The target is an SRPBCC family protein from a Dehalococcoidia bacterium.

Target sequence: MQAPQHLPPALTPSIRRISLGGDSHEKESPGVPLICKSIHISASPEDVFNYVTNSSTQPDWITFIREVEITSGDGKSEGTTDRCLFKLGPRAQTLDAVWTEYDPPRAFARKATSGLEMEGRMTFDLRDGQTHAEWTIEYEPPMGPLGALLDALFMNRVFQNEMEESLESLKAQLEG

Starting minibinder: SLEEARDILDDMLDDIEEKLLDIFFKKMERPPTKEEAKKYKEYQKIYVVLSNAYNKVEELINQ

Computed backbone of the complex, before any changes:
Amino acid sequence: MQAPQHLPPALTPSIRRISLGGDSHEKESPGVPLICKSIHISASPEDVFNYVTNSSTQPDWITFIREVEITSGDGKSEGTTDRCLFKLGPRAQTLDAVWTEYDPPRAFARKATSGLEMEGRMTFDLRDGQTHAEWTIEYEPPMGPLGALLDALFMNRVFQNEMEESLESLKAQLEG
Amino acid sequence: SLEEARDILDDMLDDIEEKLLDIFFKKMERPPTKEEAKKYKEYQKIYVVLSNAYNKVEELINQ
């Protein structure tokens, strides 16, 4: 299926919140939007990984997650499932997910199994005495081809802003 | 000033995004009503116009 032509010029994300912190590097991938944000945190990769992968802390730093509950598994391995209350905009929805990668302290990934089709992955690397945390989100717009392109315009801006705010909060939680 | 214009456009974009997100997630649950589909298309057009204006102002600020 050939995607319709984009309405805006080549997208460098031009969002006011880009200037608030971390750089945005969108990887173009065929068929799905990809958002990538990173931040440096003055804490060990082990401490950052343990905080991020503790489901009970996620509502404290992820701006679009309200509640998280482990639904099966031990919360410390691939195959763990969870359910979260996901909120972008005025409505909350339940999102079920499975943990697809659990590689302490280097990487953690989840894939939605219900709701908006999305995947998130974080990596944690020691650089110059700090942790470089990199977060990527991929999602599939739920609309047909034309609607998907227009939806991607505002959804990418929304995700970039929320991810940046979330990473700044993560940094504050771990450094404070 | 250009920075003030950027901030105003940013606020307007936030407002339109709220409206778009409300309908966007409703559409995942059920087909939109005729009124919802009409509003969604209108909001998307407004978003494109405001986004283009924001980008142009940002270019001017960075010159």
């Amino acid at each position: 299926m050939q995607a319709p032509q984009h309405l805006p010029p080549a997208l460098t994300p031009s969002i006011r919140r880009i200037s608030l912190g971390g750089d945005s590097h969108e990887k173009e991938s065929p068929g799905v939007p990809l958002i990538c944000k990173s931040i440096h945190i003055s804490a060990s990769p082990e401490d950052v990984f343990n905080y991020v992968t503790n489901s009970s802390t996620q509502p404290d730093w992820i701006t679009f997650i309200r509640e998280v509950e482990i639904t099966s598994g031990d919360g410390k391995s691939e195959g763990t499932t969870d359910r979260c209350l996901f909120k972008l905009g005025p409505r909350a929805q339940t999102l079920d997910a499975v943990w697809t990668e659990y590689d302490p302290p280097r990487a953690f990934a989840r894939k939605a199994t219900s709701g908006l089709e999305m995947e998130g992955r974080m990596t944690f690397d020691l650089r110059d005495g700090q942790t470089h945390a990199e977060w990527t989100i991929e999602y599939e717009p739920p609309m047909g081809p034309l609607g998907a392109l227009l939806d991607a315009l505002f959804m990418n801006r929304v995700f970039q802003n929320e991810m940046e705010e979330s990473l700044e909060s993560l940094k504050a939680q771990l450094e404070g | 000033s250009l920075e003030e214009a950027r901030d105003i456009l940013d606020d307007m974009l936030d407002d339109i995004e709220e409206k778009l997100l409300d309908i966007f997630f409703k559409k995942m649950e059920r087909p939109p009503t005729k009124e919802e589909a009409k509003k969604y298309k209108e909001y998307q057009k407004i978003y494109v116009v405001l986004s283009n204006a924001y980008n142009k102002v940002e270019e001017l600020i960075n010159q």

All structures and effects on binding described here are computed predictions, with no laboratory measurement behind them.

## M28W

Problem: Binder M28, on helix 1, rests against target loop residues G115 and L116. What does M28W do to predicted affinity?

Solution: It reduces it sharply, and the starting design remains the incumbent. No reliable bound arrangement emerges, perhaps because a rigid indole cannot fit where flexible methionine does.

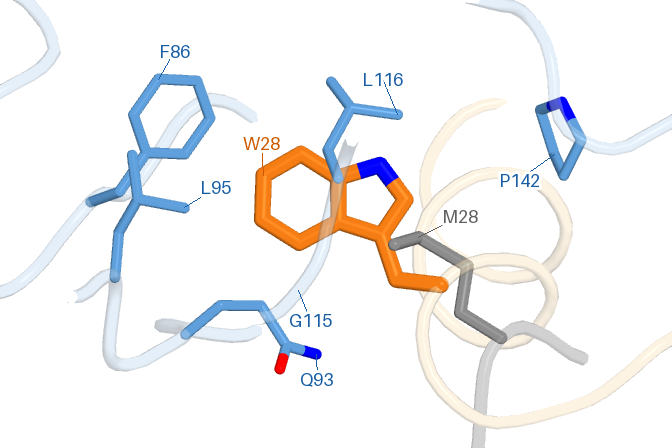
M28W near target G115 and L116, with the old side chain gray, the new one orange and target residues blue. Only one of the repeated predictions is pictured each time, with dashes for its possible hydrogen bonds; some don't hold up in repeat predictions, and the text doesn't count them.

## L13M

Problem: Binder L13, on helix 1, touches target R157. Is L13M predicted to be the better binder?

Solution: Yes, and it becomes the incumbent. M13 still touches R157, while binder E17 stops packing against that arginine but keeps its salt bridge. Methionine's flexibility may help, though the contacts offer no clear explanation.

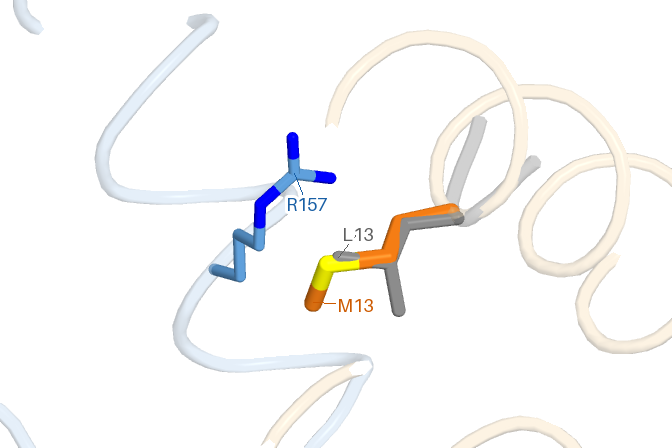
L13M beside target R157.

## K26E

Problem: Binder K26 lies against target R91, a like charge. Relative to the incumbent, is K26E modelled as tighter or looser?

Solution: Much looser. E26 forms a salt bridge with R91, but the binder shifts position, which may cost more than the new pair supplies.

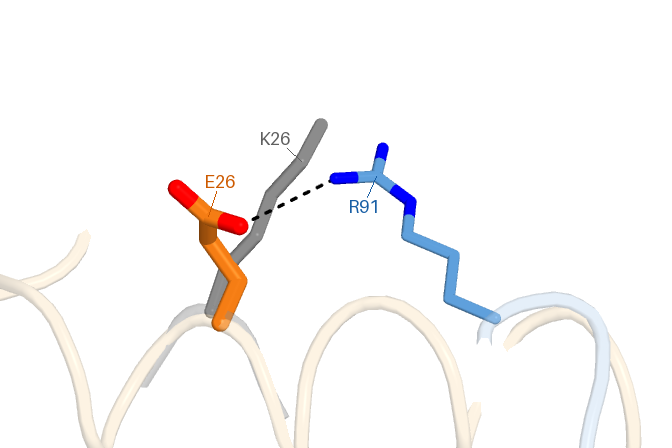
K26E beside target R91.

## K27L

Problem: Binder K27, on helix 1, has no consistent target contact in the incumbent. What does K27L do to predicted affinity?

Solution: It lowers it greatly. L27 reaches target P142 and M143, and packing grows elsewhere, but binder D22 loses its salt bridge to target R91. That loss may outweigh the gains.

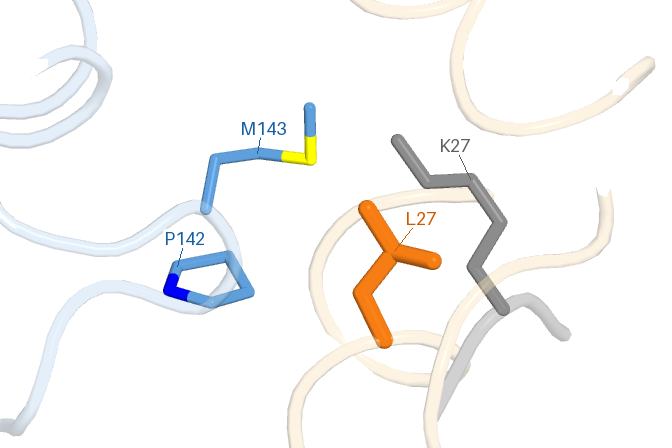
K27L with target P142 and M143.

## D22Q

Problem: Binder D22 touches target loop residue P90 and pairs with neighboring R91. Is D22Q predicted to bind better?

Solution: No, worse. Q22 keeps the P90 contact, but a neutral amide cannot form the salt bridge, suggesting that the charge matters.

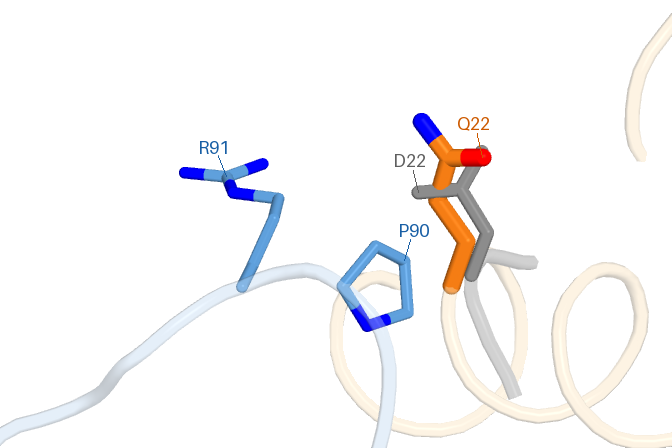
D22Q with target P90 and R91.

## L21S

Problem: Binder L21 nestles between target loop residues L88 and G89 and helix residues F154 and V158. Is L21S expected to bind more tightly or more loosely?

Solution: Far more loosely, with no dependable placement on the target. Small, polar serine probably leaves this hydrophobic hollow unfilled.

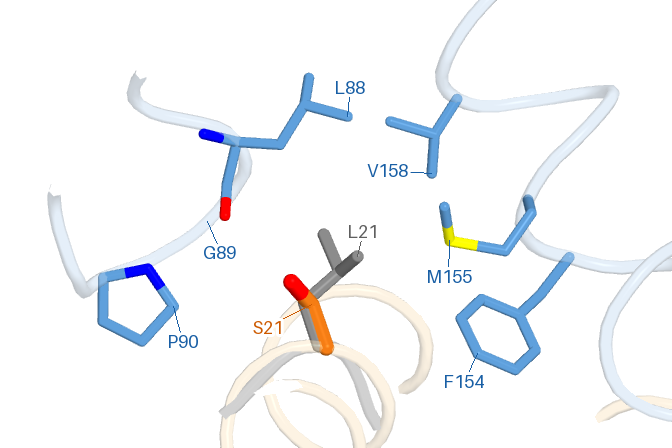
L21S laid onto the incumbent's pose, near target L88, G89, F154 and V158.

## F24L

Problem: Binder F24, on helix 1, contacts target L116, P142, D151, F154 and M155. How does F24L change computed affinity?

Solution: It reduces it. L24 keeps P142 and M155 and adds target M143, but loses the rest. Target F154 also trades contact with binder Y40 for binder E17. Leucine probably lacks the ring's reach.

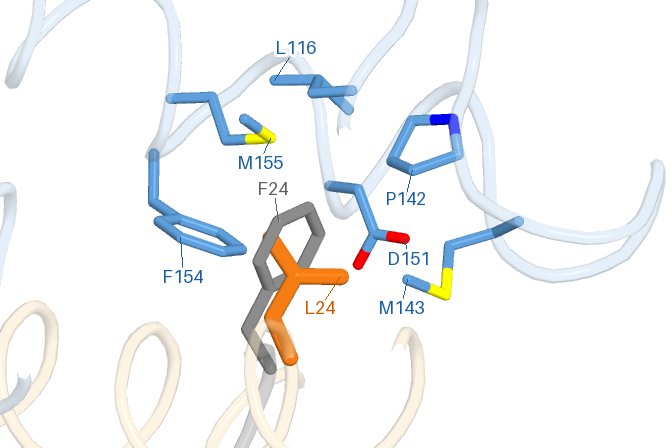
F24L among target P142, M143, F154 and M155.

## F24Y

Problem: F24Y adds a hydroxyl to the same binder ring, between target L116 and F154. Is this variant predicted to be better?

Solution: No, comparable, so F24 stays. Y24 keeps every partner except L116, suggesting that the six-membered ring does most of the work.

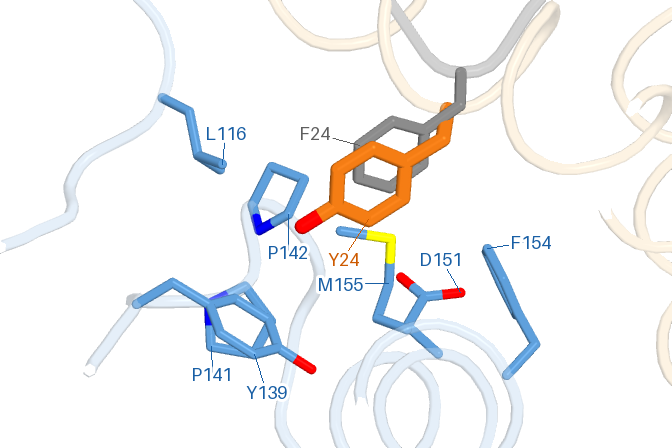
F24Y among target L116, P142, D151, F154 and M155.

## L21Y

Problem: Binder L21 fills the space beside target L88, F154 and V158. Is L21Y modelled as tighter or looser than the incumbent?

Solution: Much looser, and the complex cannot be modelled with confidence. Tyrosine is probably too bulky for this space.

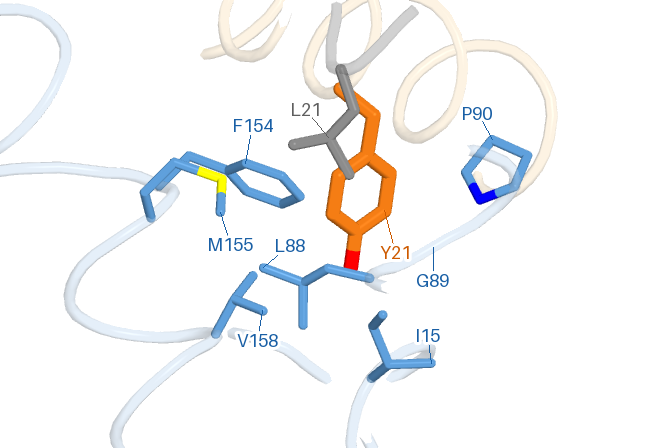
L21Y near target L88, G89, F154 and V158.

## Q44N

Problem: Binder Q44, on helix 2, touches target L150 and hydrogen bonds to target D151. What does Q44N do to predicted affinity?

Solution: It lowers it. N44 only grazes target L150 and F154, and the hydrogen bond disappears. One methylene shorter, the side chain apparently cannot reach.

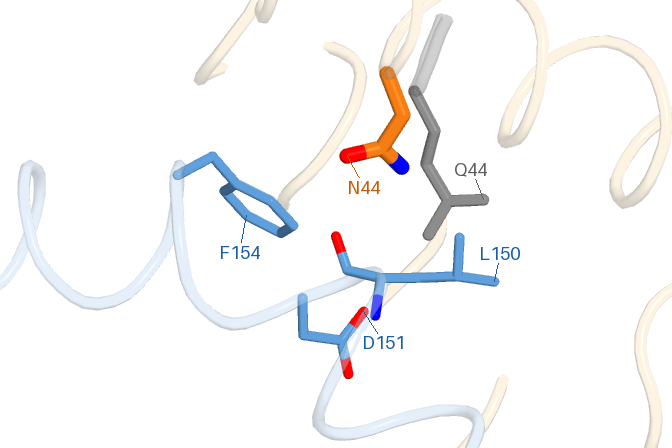
Q44N with target L150, D151 and F154.

## E17K

Problem: Binder E17 forms a salt bridge with R157 and touches V158, both on a target helix. Is E17K predicted to be the better binder?

Solution: No, far worse, with no trustworthy bound structure. Reversing the charge likely turns attraction to R157 into repulsion.

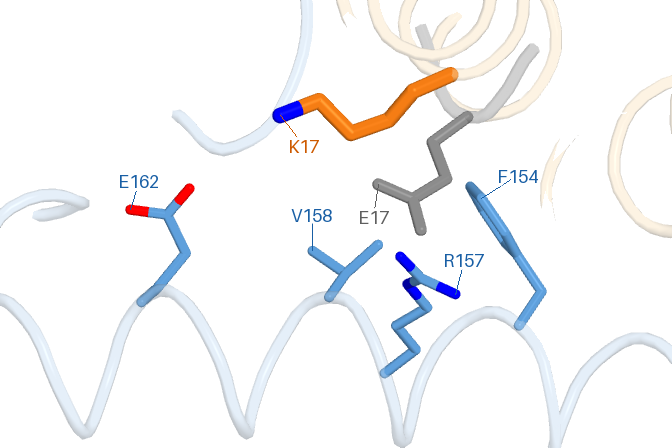
E17K near target R157, V158 and E162.

## E17R

Problem: E17R replaces the same binder glutamate, facing target R157 and V158, with arginine. Is predicted binding tighter or looser?

Solution: Far looser, and placement is again uncertain. Arginine's extra hydrogen bond donors presumably cannot make up for facing another positive charge.

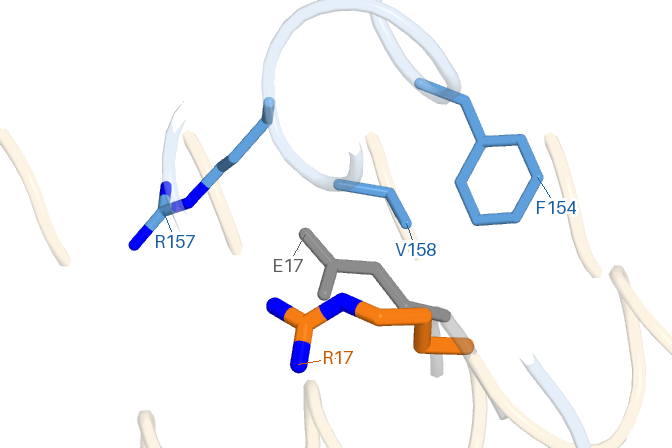
E17R near target F154, R157 and V158.

## L21M

Problem: Binder L21 touches target L88, G89, F154 and V158. What does L21M do to computed affinity?

Solution: It cuts it sharply. M21 keeps those partners and adds target M155, so the contacts do not explain the drop. Alongside serine and tyrosine, this suggests that the site prefers leucine's particular branched shape.

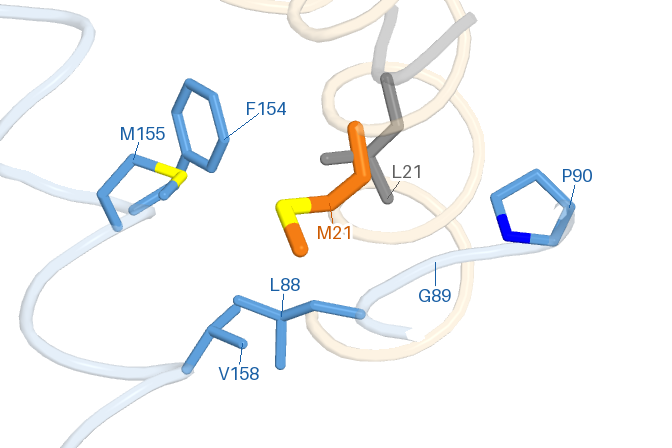
L21M among target L88, F154, M155 and V158.

## E17D

Problem: Binder E17 pairs with target R157 and leans on V158. Is E17D, with the same charge, predicted to bind better?

Solution: No, much worse, and no convincing complex forms. Charge alone seems insufficient, probably because aspartate is too short to reproduce glutamate's geometry.

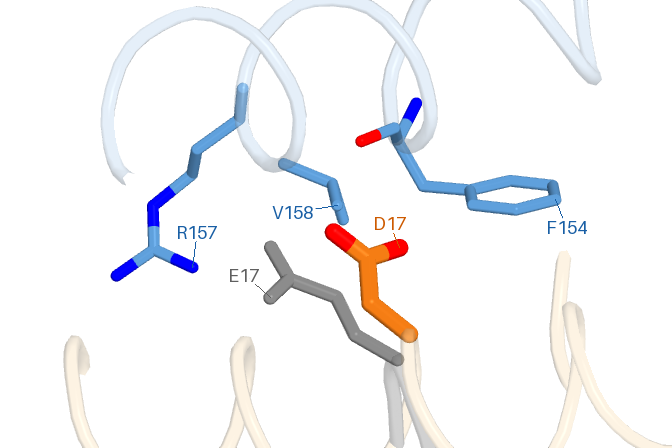
E17D laid onto the incumbent's pose, near target R157 and V158.

## M13W

Problem: Binder M13, carried forward from L13M, lies against target R157. Is M13W modelled as tighter or looser?

Solution: Far looser. W13 still touches R157, but the binder moves and its Y40 loses target F154. The large ring may be disturbing the fit elsewhere.

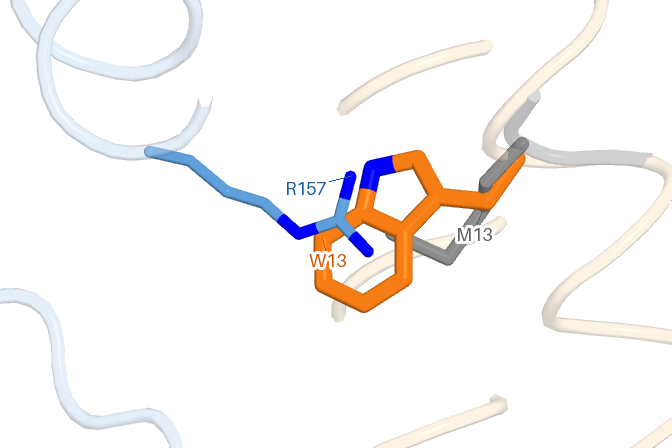
M13W beside target R157, with the old binder laid onto the new pose.

## F25M

Problem: Binder F25 meets target strand residues F86 and Q93 and loop residue L88. How does F25M affect predicted affinity?

Solution: It reduces it greatly. M25 touches target F86, R91 and Q93, with a backbone hydrogen bond to Q93, but loses L88. The binder shifts, separating its Y40 from target F154. The flat ring probably helps set the binding orientation.

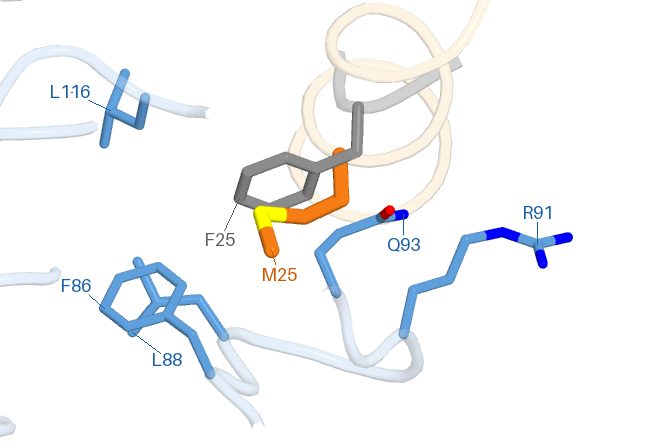
F25M among target F86, L88, R91 and Q93.

## E17M

Problem: E17M puts a neutral chain of similar length where binder E17 meets target R157 and V158. Is it predicted to be better?

Solution: No, far worse, without a reliable binding mode. Together, the substitutions here suggest that both negative charge and reach are needed.

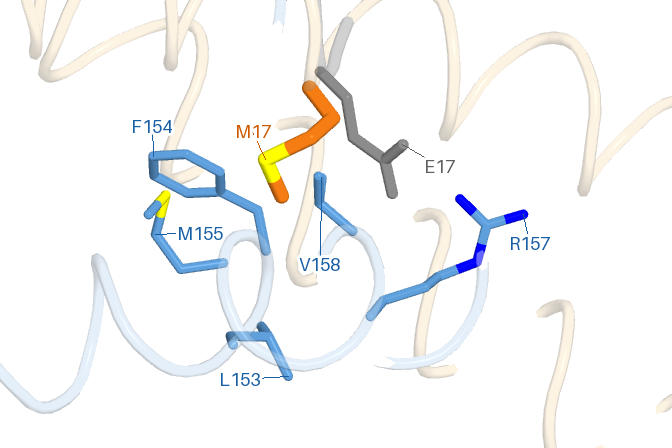
E17M laid onto the incumbent's pose, near target F154, R157 and V158.

## E18Y

Problem: Binder E18, on helix 1, only brushes target P90. Is E18Y expected to bind more tightly or more loosely than the incumbent?

Solution: More tightly, and it becomes the incumbent. Y18 settles against target G89 and P90. Aromatic rings often pack well on proline and exposed glycine backbone, which likely explains the gain.

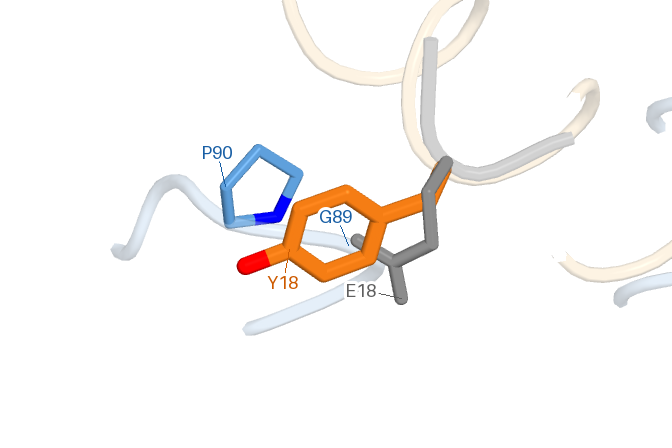
E18Y with target G89 and P90.

## F24W

Problem: Binder F24 still contacts target L116, P142, D151, F154 and M155. What does F24W do to predicted affinity?

Solution: It reduces it, so F24 stays. W24 swaps packing against D151 for a hydrogen bond and keeps the other partners. The contacts leave the loss unexplained, though the larger ring may fit less comfortably.

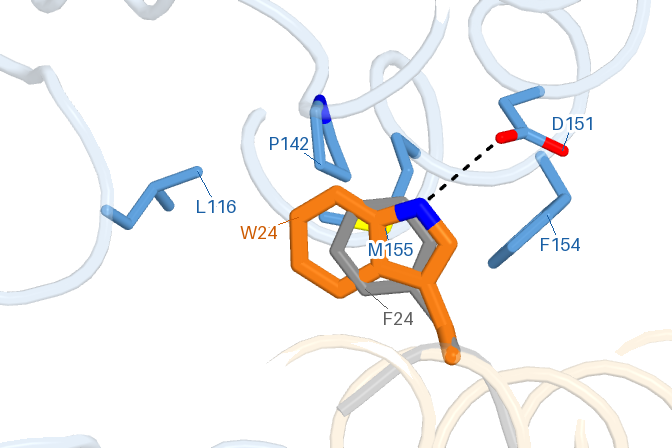
F24W near target L116, P142, D151 and F154, with the old binder laid onto the new pose.

## What this target wants

The best design carries L13M and E18Y. It is predicted to bind far better than the starting design, with a confidently modelled interface.

Final sequence: SLEEARDILDDMMDDIEYKLLDIFFKKMERPPTKEEAKKYKEYQKIYVVLSNAYNKVEELINQ

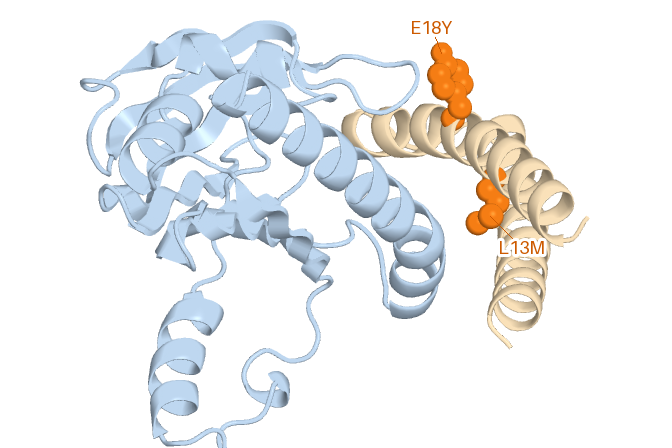
The final complex, with the target pale blue, the binder pale orange and the substituted side chains M13 and Y18 as orange spheres.

The predictions favor a closely fitted hydrophobic center on binder helix 1: leucine at 21, phenylalanine or tyrosine at 24, and phenylalanine at 25, covering target F86, L88, P142, F154 and M155. Around it, they favor methionine at 13 and 28, and tyrosine at 18 against the target's G89 and P90 loop.

The preferred polar partners are glutamate at 17 for target R157, aspartate at 22 for target R91, and glutamine at 44 for target D151. Binder D10 and D14 also pair with R157, and binder L20, Y40 and Y47 contact target F154, although no variant tests them.

The predictions argue against tryptophan at 13, 24 or 28, shortening E17 or Q44, and removing the charge at 17 or 22. They also favor keeping the lysines at 26 and 27 over K26E and K27L, both of which create attractive local contacts while weakening modelled binding overall.